Side-chain preferences of a minibinder against flagellar FliT

The target was FliT from Pseudogulbenkiania, a member of a family of flagellar export chaperones. Its site was an elongated, mainly helical surface of hydrophobic patches bordered by charged side chains. The starting design, a 71-residue minibinder, lay against it with its second helix. All structures and outcomes described here were computed, and none rests on a binding measurement.

Target sequence: MDEDVGLSSQVMKLAHITEAMLAAASNAEWERFTELDIERDAHYRQVILEVDAPALANSPELREVLDTVVTQSREIESLLIERCAELQYSLSLTNRQQKLQKIYR

Starting binder sequence: NEELEEALEKQEELEEALEEAAEEGASDDVTLILVFMLQTDKIYVLLLIFMQYEETIKKKKGKKGKKHDDQ

All mutations were in the binder. Each variant was built from and compared with the working design, the best so far, which was initially the starting design.

After Gln39Tyr and Phe50Tyr, the modelled interface was much less stable. Binder Gln39 had hydrogen-bonded to target Glu77, and Phe50 had rested against target Trp30, Arg83 and Leu87. The variant could not be placed reliably, so whether the bulk at 39 or the added hydroxyl at 50 mattered more remained unknown.

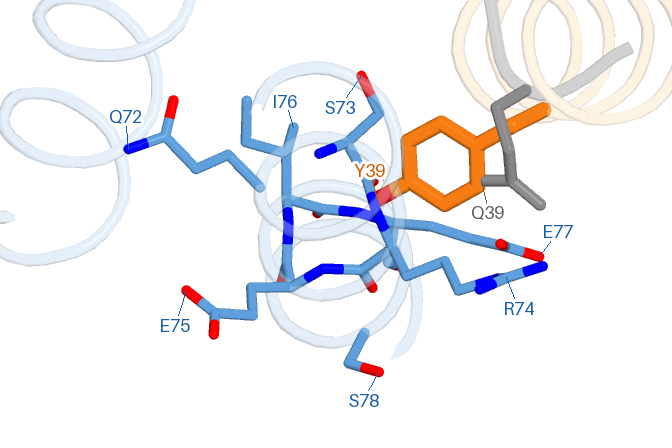
Gln39Tyr overlaid on the working design's pose near target Ser73, Arg74 and Glu77, with the old side chain gray, the new one orange and target residues blue. The close-ups each come from a single predicted structure, whose polar contacts are dashed; only those that persist from model to model count as bonds in the text.

The Val35Leu, Leu46Glu variant was predicted to bind far less tightly. It adopted another pose, in which position 35 lost target Val70 and position 46 left target Glu77, Leu80 and Ile81 for Val51. A carboxylate probably suited neither that hydrophobic patch nor its acidic neighbour.

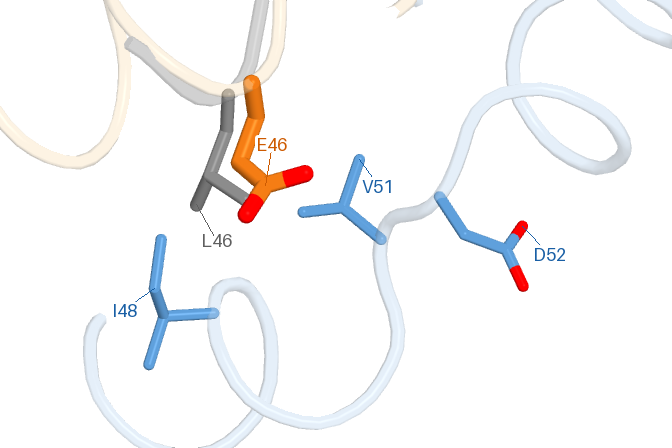
Leu46Glu near target Ile48, Val51 and Asp52, with the working design overlaid on the variant's pose.

Ser27Gln with Ile49Pro gave a large loss in computed affinity. Binder Ser27, in a loop, had only grazed target Ala53, while Ile49 had contacted target Cys84. No dependable pose emerged, plausibly because proline, lacking a backbone amide hydrogen, disrupted the binding helix.

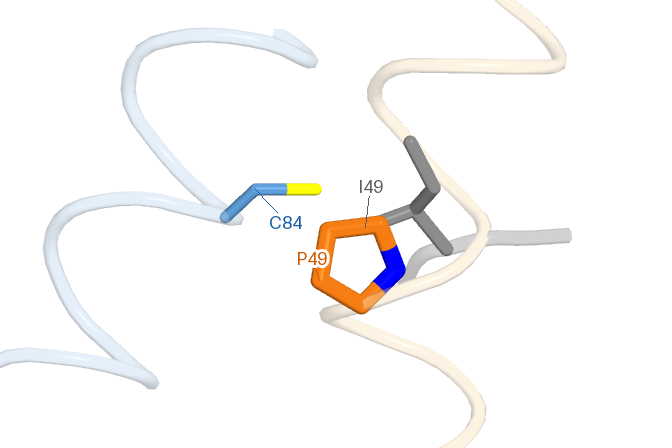
Ile49Pro beside target Cys84, overlaid on the working design's pose.

When Leu32His, Phe36Trp, Leu46Gln and Lys60His were applied, predicted binding fell sharply. Binder His32 gave up target Leu66 and hydrogen-bonded to Asp67. The larger Trp36 reached target Ile48, Val51 and Val70 but left Val69. Binder Gln46 lost target Glu77, and His60 exchanged target Leu91 and Asn95 for Thr94. Binder Lys42 also lost its salt bridge to target Glu77. The new contacts evidently did not compensate.

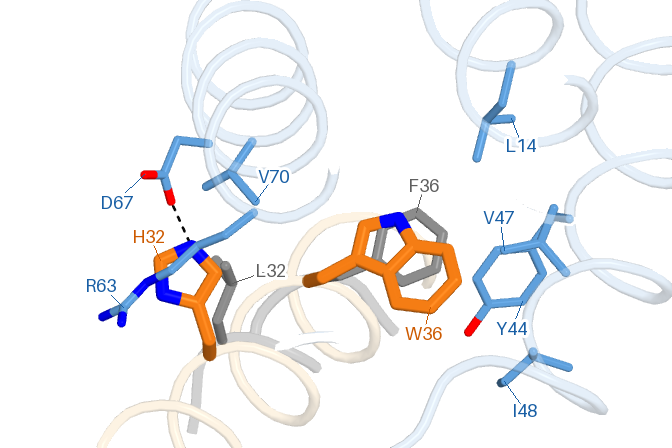
Phe36Trp and Leu32His among target Leu14, Tyr44, Ile48, Arg63, Asp67 and Val70.

The complex bearing Ile33Gln and Leu47Glu was predicted to be far looser. Binder Ile33 had covered target Val51, Asp52 and Leu56, and Leu47 had met target Phe33 and Asp37. The variant's placement was uncertain, but both mutations made hydrophobic contact residues polar, and Glu47 may have been repelled by target Asp37.

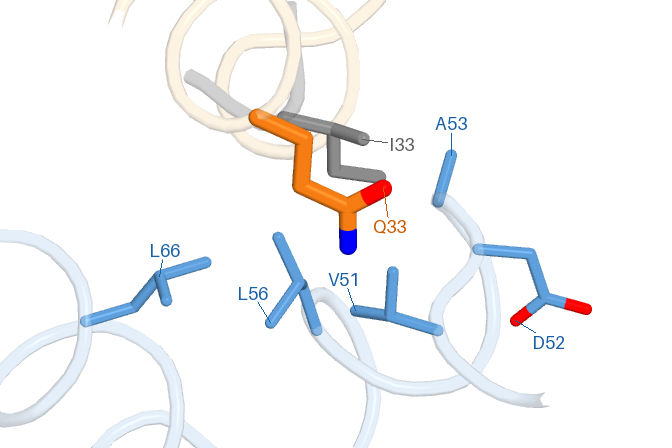
Ile33Gln near target Val51, Asp52 and Leu56, overlaid on the working design's pose.

With Leu47Trp and Phe50Gln, the computed interface was much less stable. No trustworthy pose was found. Tryptophan may have crowded target Phe33, while glutamine offered little nonpolar surface to target Trp30 and Leu87.

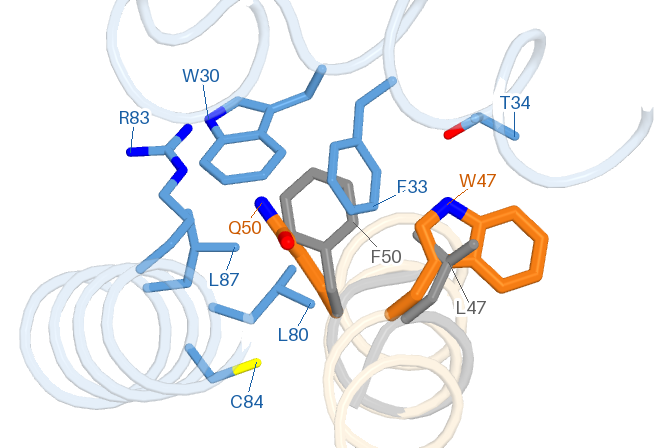
Phe50Gln and Leu47Trp near target Trp30, Phe33, Arg83 and Leu87, overlaid on the working design's pose.

The Gln39Tyr, Ile57Arg variant was expected to bind far less tightly. Binder Ile57 had lain against target Leu87 and Leu91, an unpromising setting for a charge. As with the earlier Tyr39 variant, no reliable complex was obtained, which cast suspicion on that mutation without isolating it.

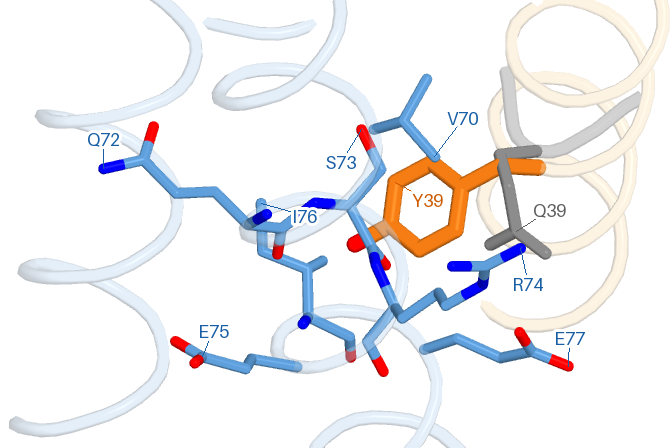
Gln39Tyr near target Ser73, Arg74 and Glu77, overlaid on the working design's pose.

Phe36Ile, Leu47Val, Phe50Lys and Ile57Trp brought a large loss in predicted affinity. The binder was repositioned: Ile36 met target Leu80, Ile81 and Cys84, far from the pocket around Leu14 that phenylalanine had filled. Binder Val47 moved to target Val70, Lys50 paired with target Asp67, and Trp57 merely brushed target Ala57. Altering several hydrophobic anchors together probably removed what held the helix in register.

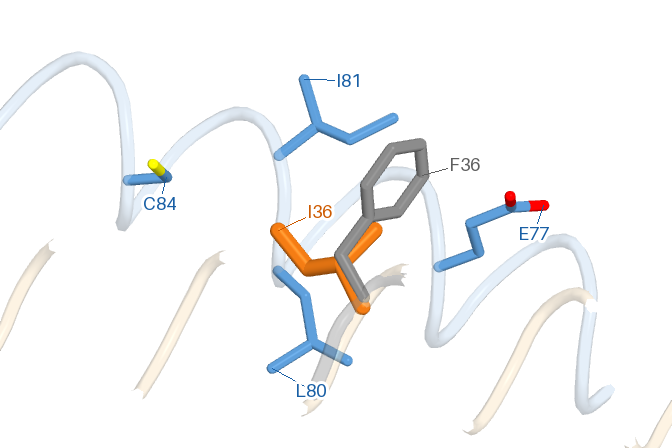
Phe36Ile near target Leu80, Ile81 and Cys84, with the working design overlaid on the variant's pose.

On introducing Asp29Tyr, Thr40Leu, Leu46Met and Thr56Trp, modelled binding dropped steeply. Tyrosine could not reproduce the salt bridge from binder Asp29 to target Arg63, and larger side chains replaced the threonines against target Tyr44 and Leu91. Without a credible pose, the cause remained unresolved.

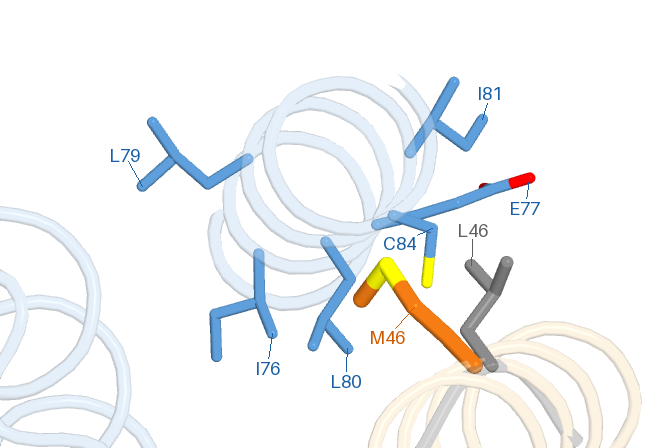
Leu46Met near target Glu77, Leu80 and Ile81, overlaid on the working design's pose.

The complex with Lys42Ala and Ile57Phe was predicted to be much looser. Binder Ala42 lost the salt bridge and packing with target Glu77, and Phe57 found no lasting partner in place of target Leu87 and Leu91. The pose shifted, also separating binder Val35 from target Val70 and breaking the Gln39 hydrogen bond, so the damage extended beyond the mutated positions.

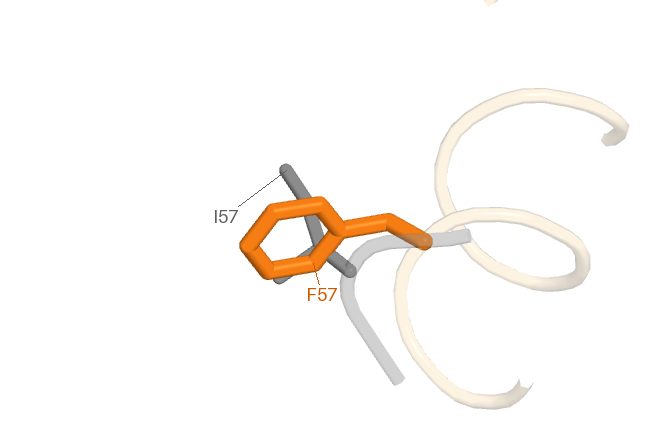
Ile57Phe, with the working design overlaid on the variant's pose and no target residue near enough to draw.

After Asp29Trp, Val35Thr, Leu46Phe and Glu54Gln, the modelled interface was less stable. Binder Trp29 lay against target Leu56, Ala57 and Leu66 but forfeited the Arg63 salt bridge, and nearby binder Ile33 lost target Asp52 and Leu56. Binder Thr35 only skimmed target Val70, Phe46 kept leucine's partners, and Gln54 remained peripheral. Weakening at the start of the helix was a plausible explanation.

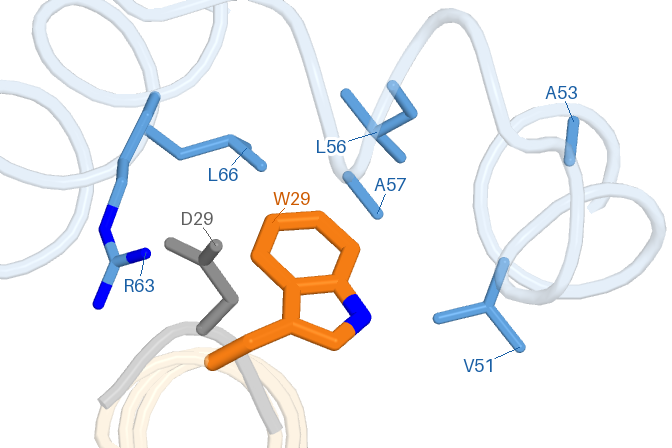
Asp29Trp among target Ala53, Leu56, Ala57, Arg63 and Leu66.

The Asp29Trp, Leu46Val variant was computed to bind far less tightly. Its pose was unreliable. Besides again removing the charge that paired with target Arg63, it shortened position 46, perhaps too much to reach target Leu80 and Ile81.

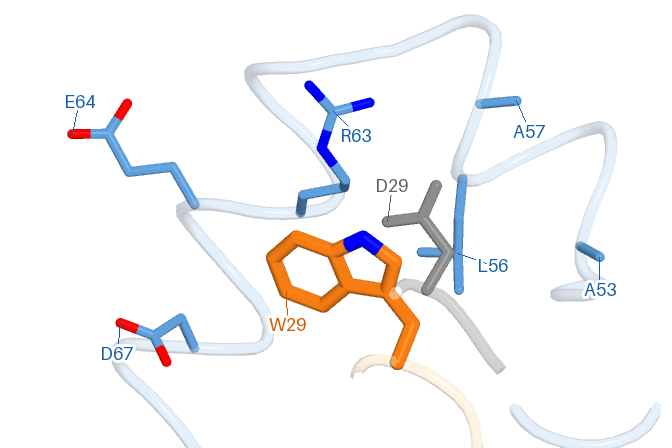
Asp29Trp near target Ala53, Leu56, Ala57 and Arg63.

Asp29Ser, Val35Ser, Phe36His and Gln39Asn produced a large loss in predicted affinity. The binder could not be placed with confidence. Smaller, polar replacements presumably covered target Val70 poorly and underfilled the pocket lined by target Leu14, Tyr44, Val47, Leu66 and Val69.

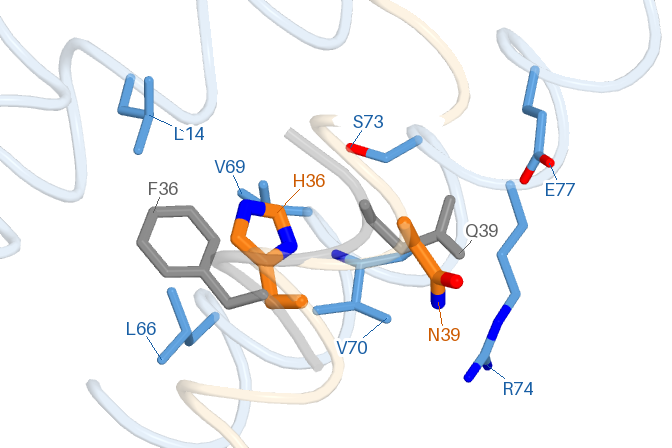
Phe36His and Gln39Asn near target Leu14, Leu66, Val69, Ser73 and Glu77, overlaid on the working design's pose.

When Tyr44Lys and Thr56Glu were applied, predicted binding rose. Binder Tyr44 had scarcely reached target Asp37, whereas lysine formed salt bridges with both Asp37 and Asp41, despite the nearby positive charge of target Arg40. Binder Glu56 kept threonine's contact with target Leu91. The new ion pairs were the likelier source of the gain, although neither mutation was tested alone. This variant became the working design.

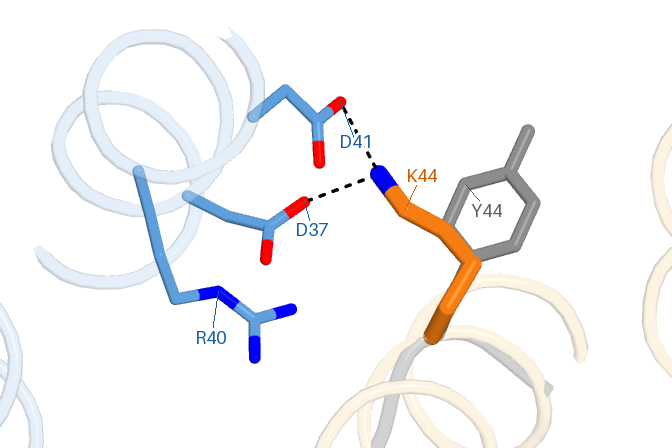
Tyr44Lys beside target Asp37, Arg40 and Asp41.

The complex bearing Gln39Asp and Tyr53Asn was predicted to be looser. Binder Asp39 paired with target Arg74 but set a negative charge beside target Glu77, where glutamine had hydrogen-bonded, and the salt bridge from binder Lys42 disappeared. The smaller Asn53 kept target Leu87, Gln88 and Leu91 but lost Cys84. Repulsion and reduced packing may both have contributed, and the working design was retained.

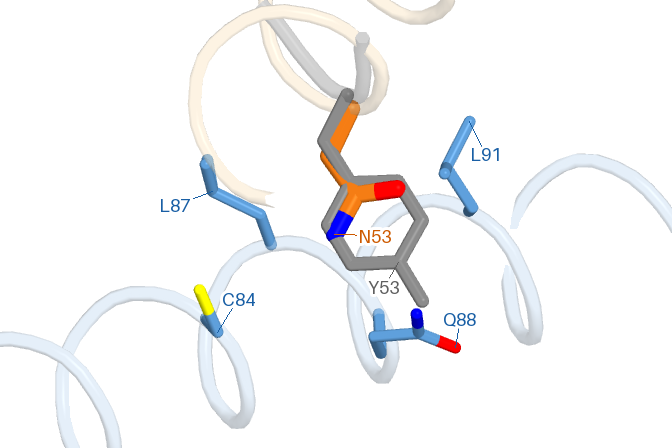
Tyr53Asn near target Cys84, Leu87, Gln88 and Leu91.

With Lys42Ile, Phe50Ile, Met51Ile and Tyr53Lys, the modelled interface was more stable. Binder Ile42 still rested on target Glu77, so the salt bridge there appeared dispensable. Binder Ile50 left target Trp30, kept Arg83 and Leu87, and added Leu80 and Cys84, while Ile51 only grazed target Thr34. Binder Lys53 lay along target Leu87 and Leu91 and hydrogen-bonded to Gln88. Elsewhere, binder Ile43 gained target Leu80, and Glu54 formed a salt bridge with target Arg83. The helix may have seated more closely, but no single mutation could be credited. All four were carried forward.

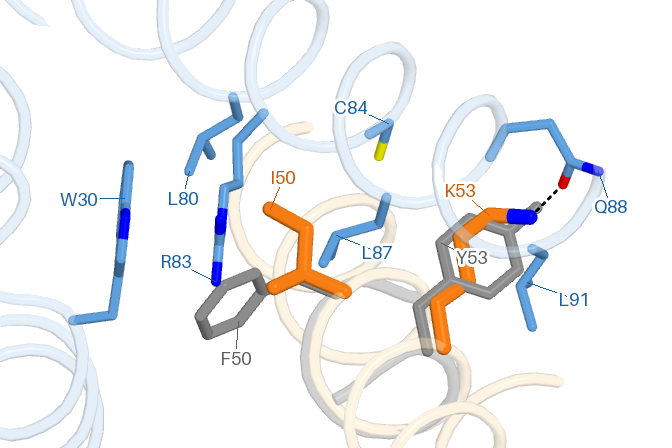
Phe50Ile and Tyr53Lys among target Trp30, Leu80, Cys84, Leu87, Gln88 and Leu91.

The Lys53Tyr, Lys63Gly variant was predicted to bind about as tightly as the working design. Binder Tyr53 preserved the contacts with target Leu87 and Leu91 and the hydrogen bond to Gln88, and loop position 63 had no stable partner before or after. Lysine and tyrosine, both long with polar tips, seemed interchangeable at 53. Neither mutation was kept.

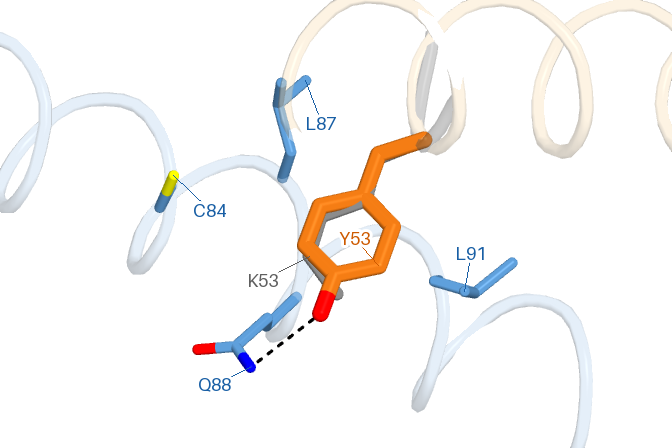
Lys53Tyr near target Cys84, Leu87, Gln88 and Leu91.

Met37Tyr, Thr40Glu, Ile43Asn and Lys53Thr led to a large loss in computed affinity. Binder Tyr37 gained packing on target Ile48, and Glu40 paired with target Arg40 but approached the like charges of Asp37 and Asp41. Binder Asn43 hydrogen-bonded to the backbone of target Ser73 while losing Phe33, Arg40 and Ile76, and Thr53 lost the bond to target Gln88. Repulsion and the loss of central hydrophobic packing probably outweighed the additions.

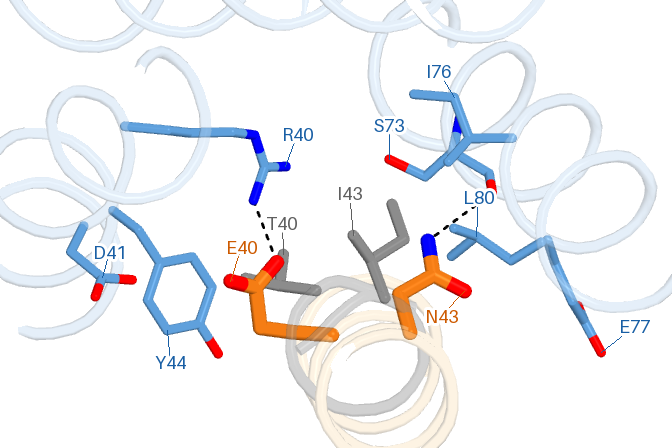
Ile43Asn and Thr40Glu among target Arg40, Asp41, Tyr44, Ser73, Ile76 and Leu80.

The best design overall therefore carried Lys42Ile, Tyr44Lys, Phe50Ile, Met51Ile, Tyr53Lys and Thr56Glu. Its interface was modelled with confidence, and it was predicted to bind far better than the starting design.

Final binder sequence: NEELEEALEKQEELEEALEEAAEEGASDDVTLILVFMLQTDIIKVLLLIIIQKEEEIKKKKGKKGKKHDDQ

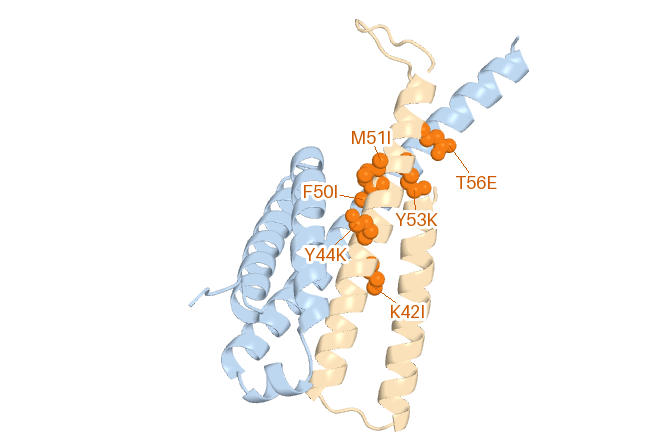
The final complex, with the target pale blue, the binder pale orange and side chains differing from the start as orange spheres.

Although mutations were only tested in groups, the predictions favored an unbroken helix with a hydrophobic face. On the binder, Phe36 filled the pocket around target Leu14 and Tyr44, flanked by Leu32, Ile33 and Val35. Binder Ile43 and Leu47 covered target Phe33, Leu46 and Ile50 met target Leu80, and Ile57 met target Leu87 and Leu91. Apart from Phe36, these positions were best served by aliphatic side chains.

At the edges, the predictions favored matched polar partners: binder Asp29 and Glu54 for target Arg63 and Arg83, Lys44 for target Asp37 and Asp41, neutral Gln39 for target Glu77, Lys60 for target Asn95, and lysine or tyrosine at 53 for target Gln88. They argued against proline within the helix, polar or bulkier replacements of the hydrophobic anchors, and acidic side chains at binder positions 39, 40, 46 and 47, beside the target's own carboxylates.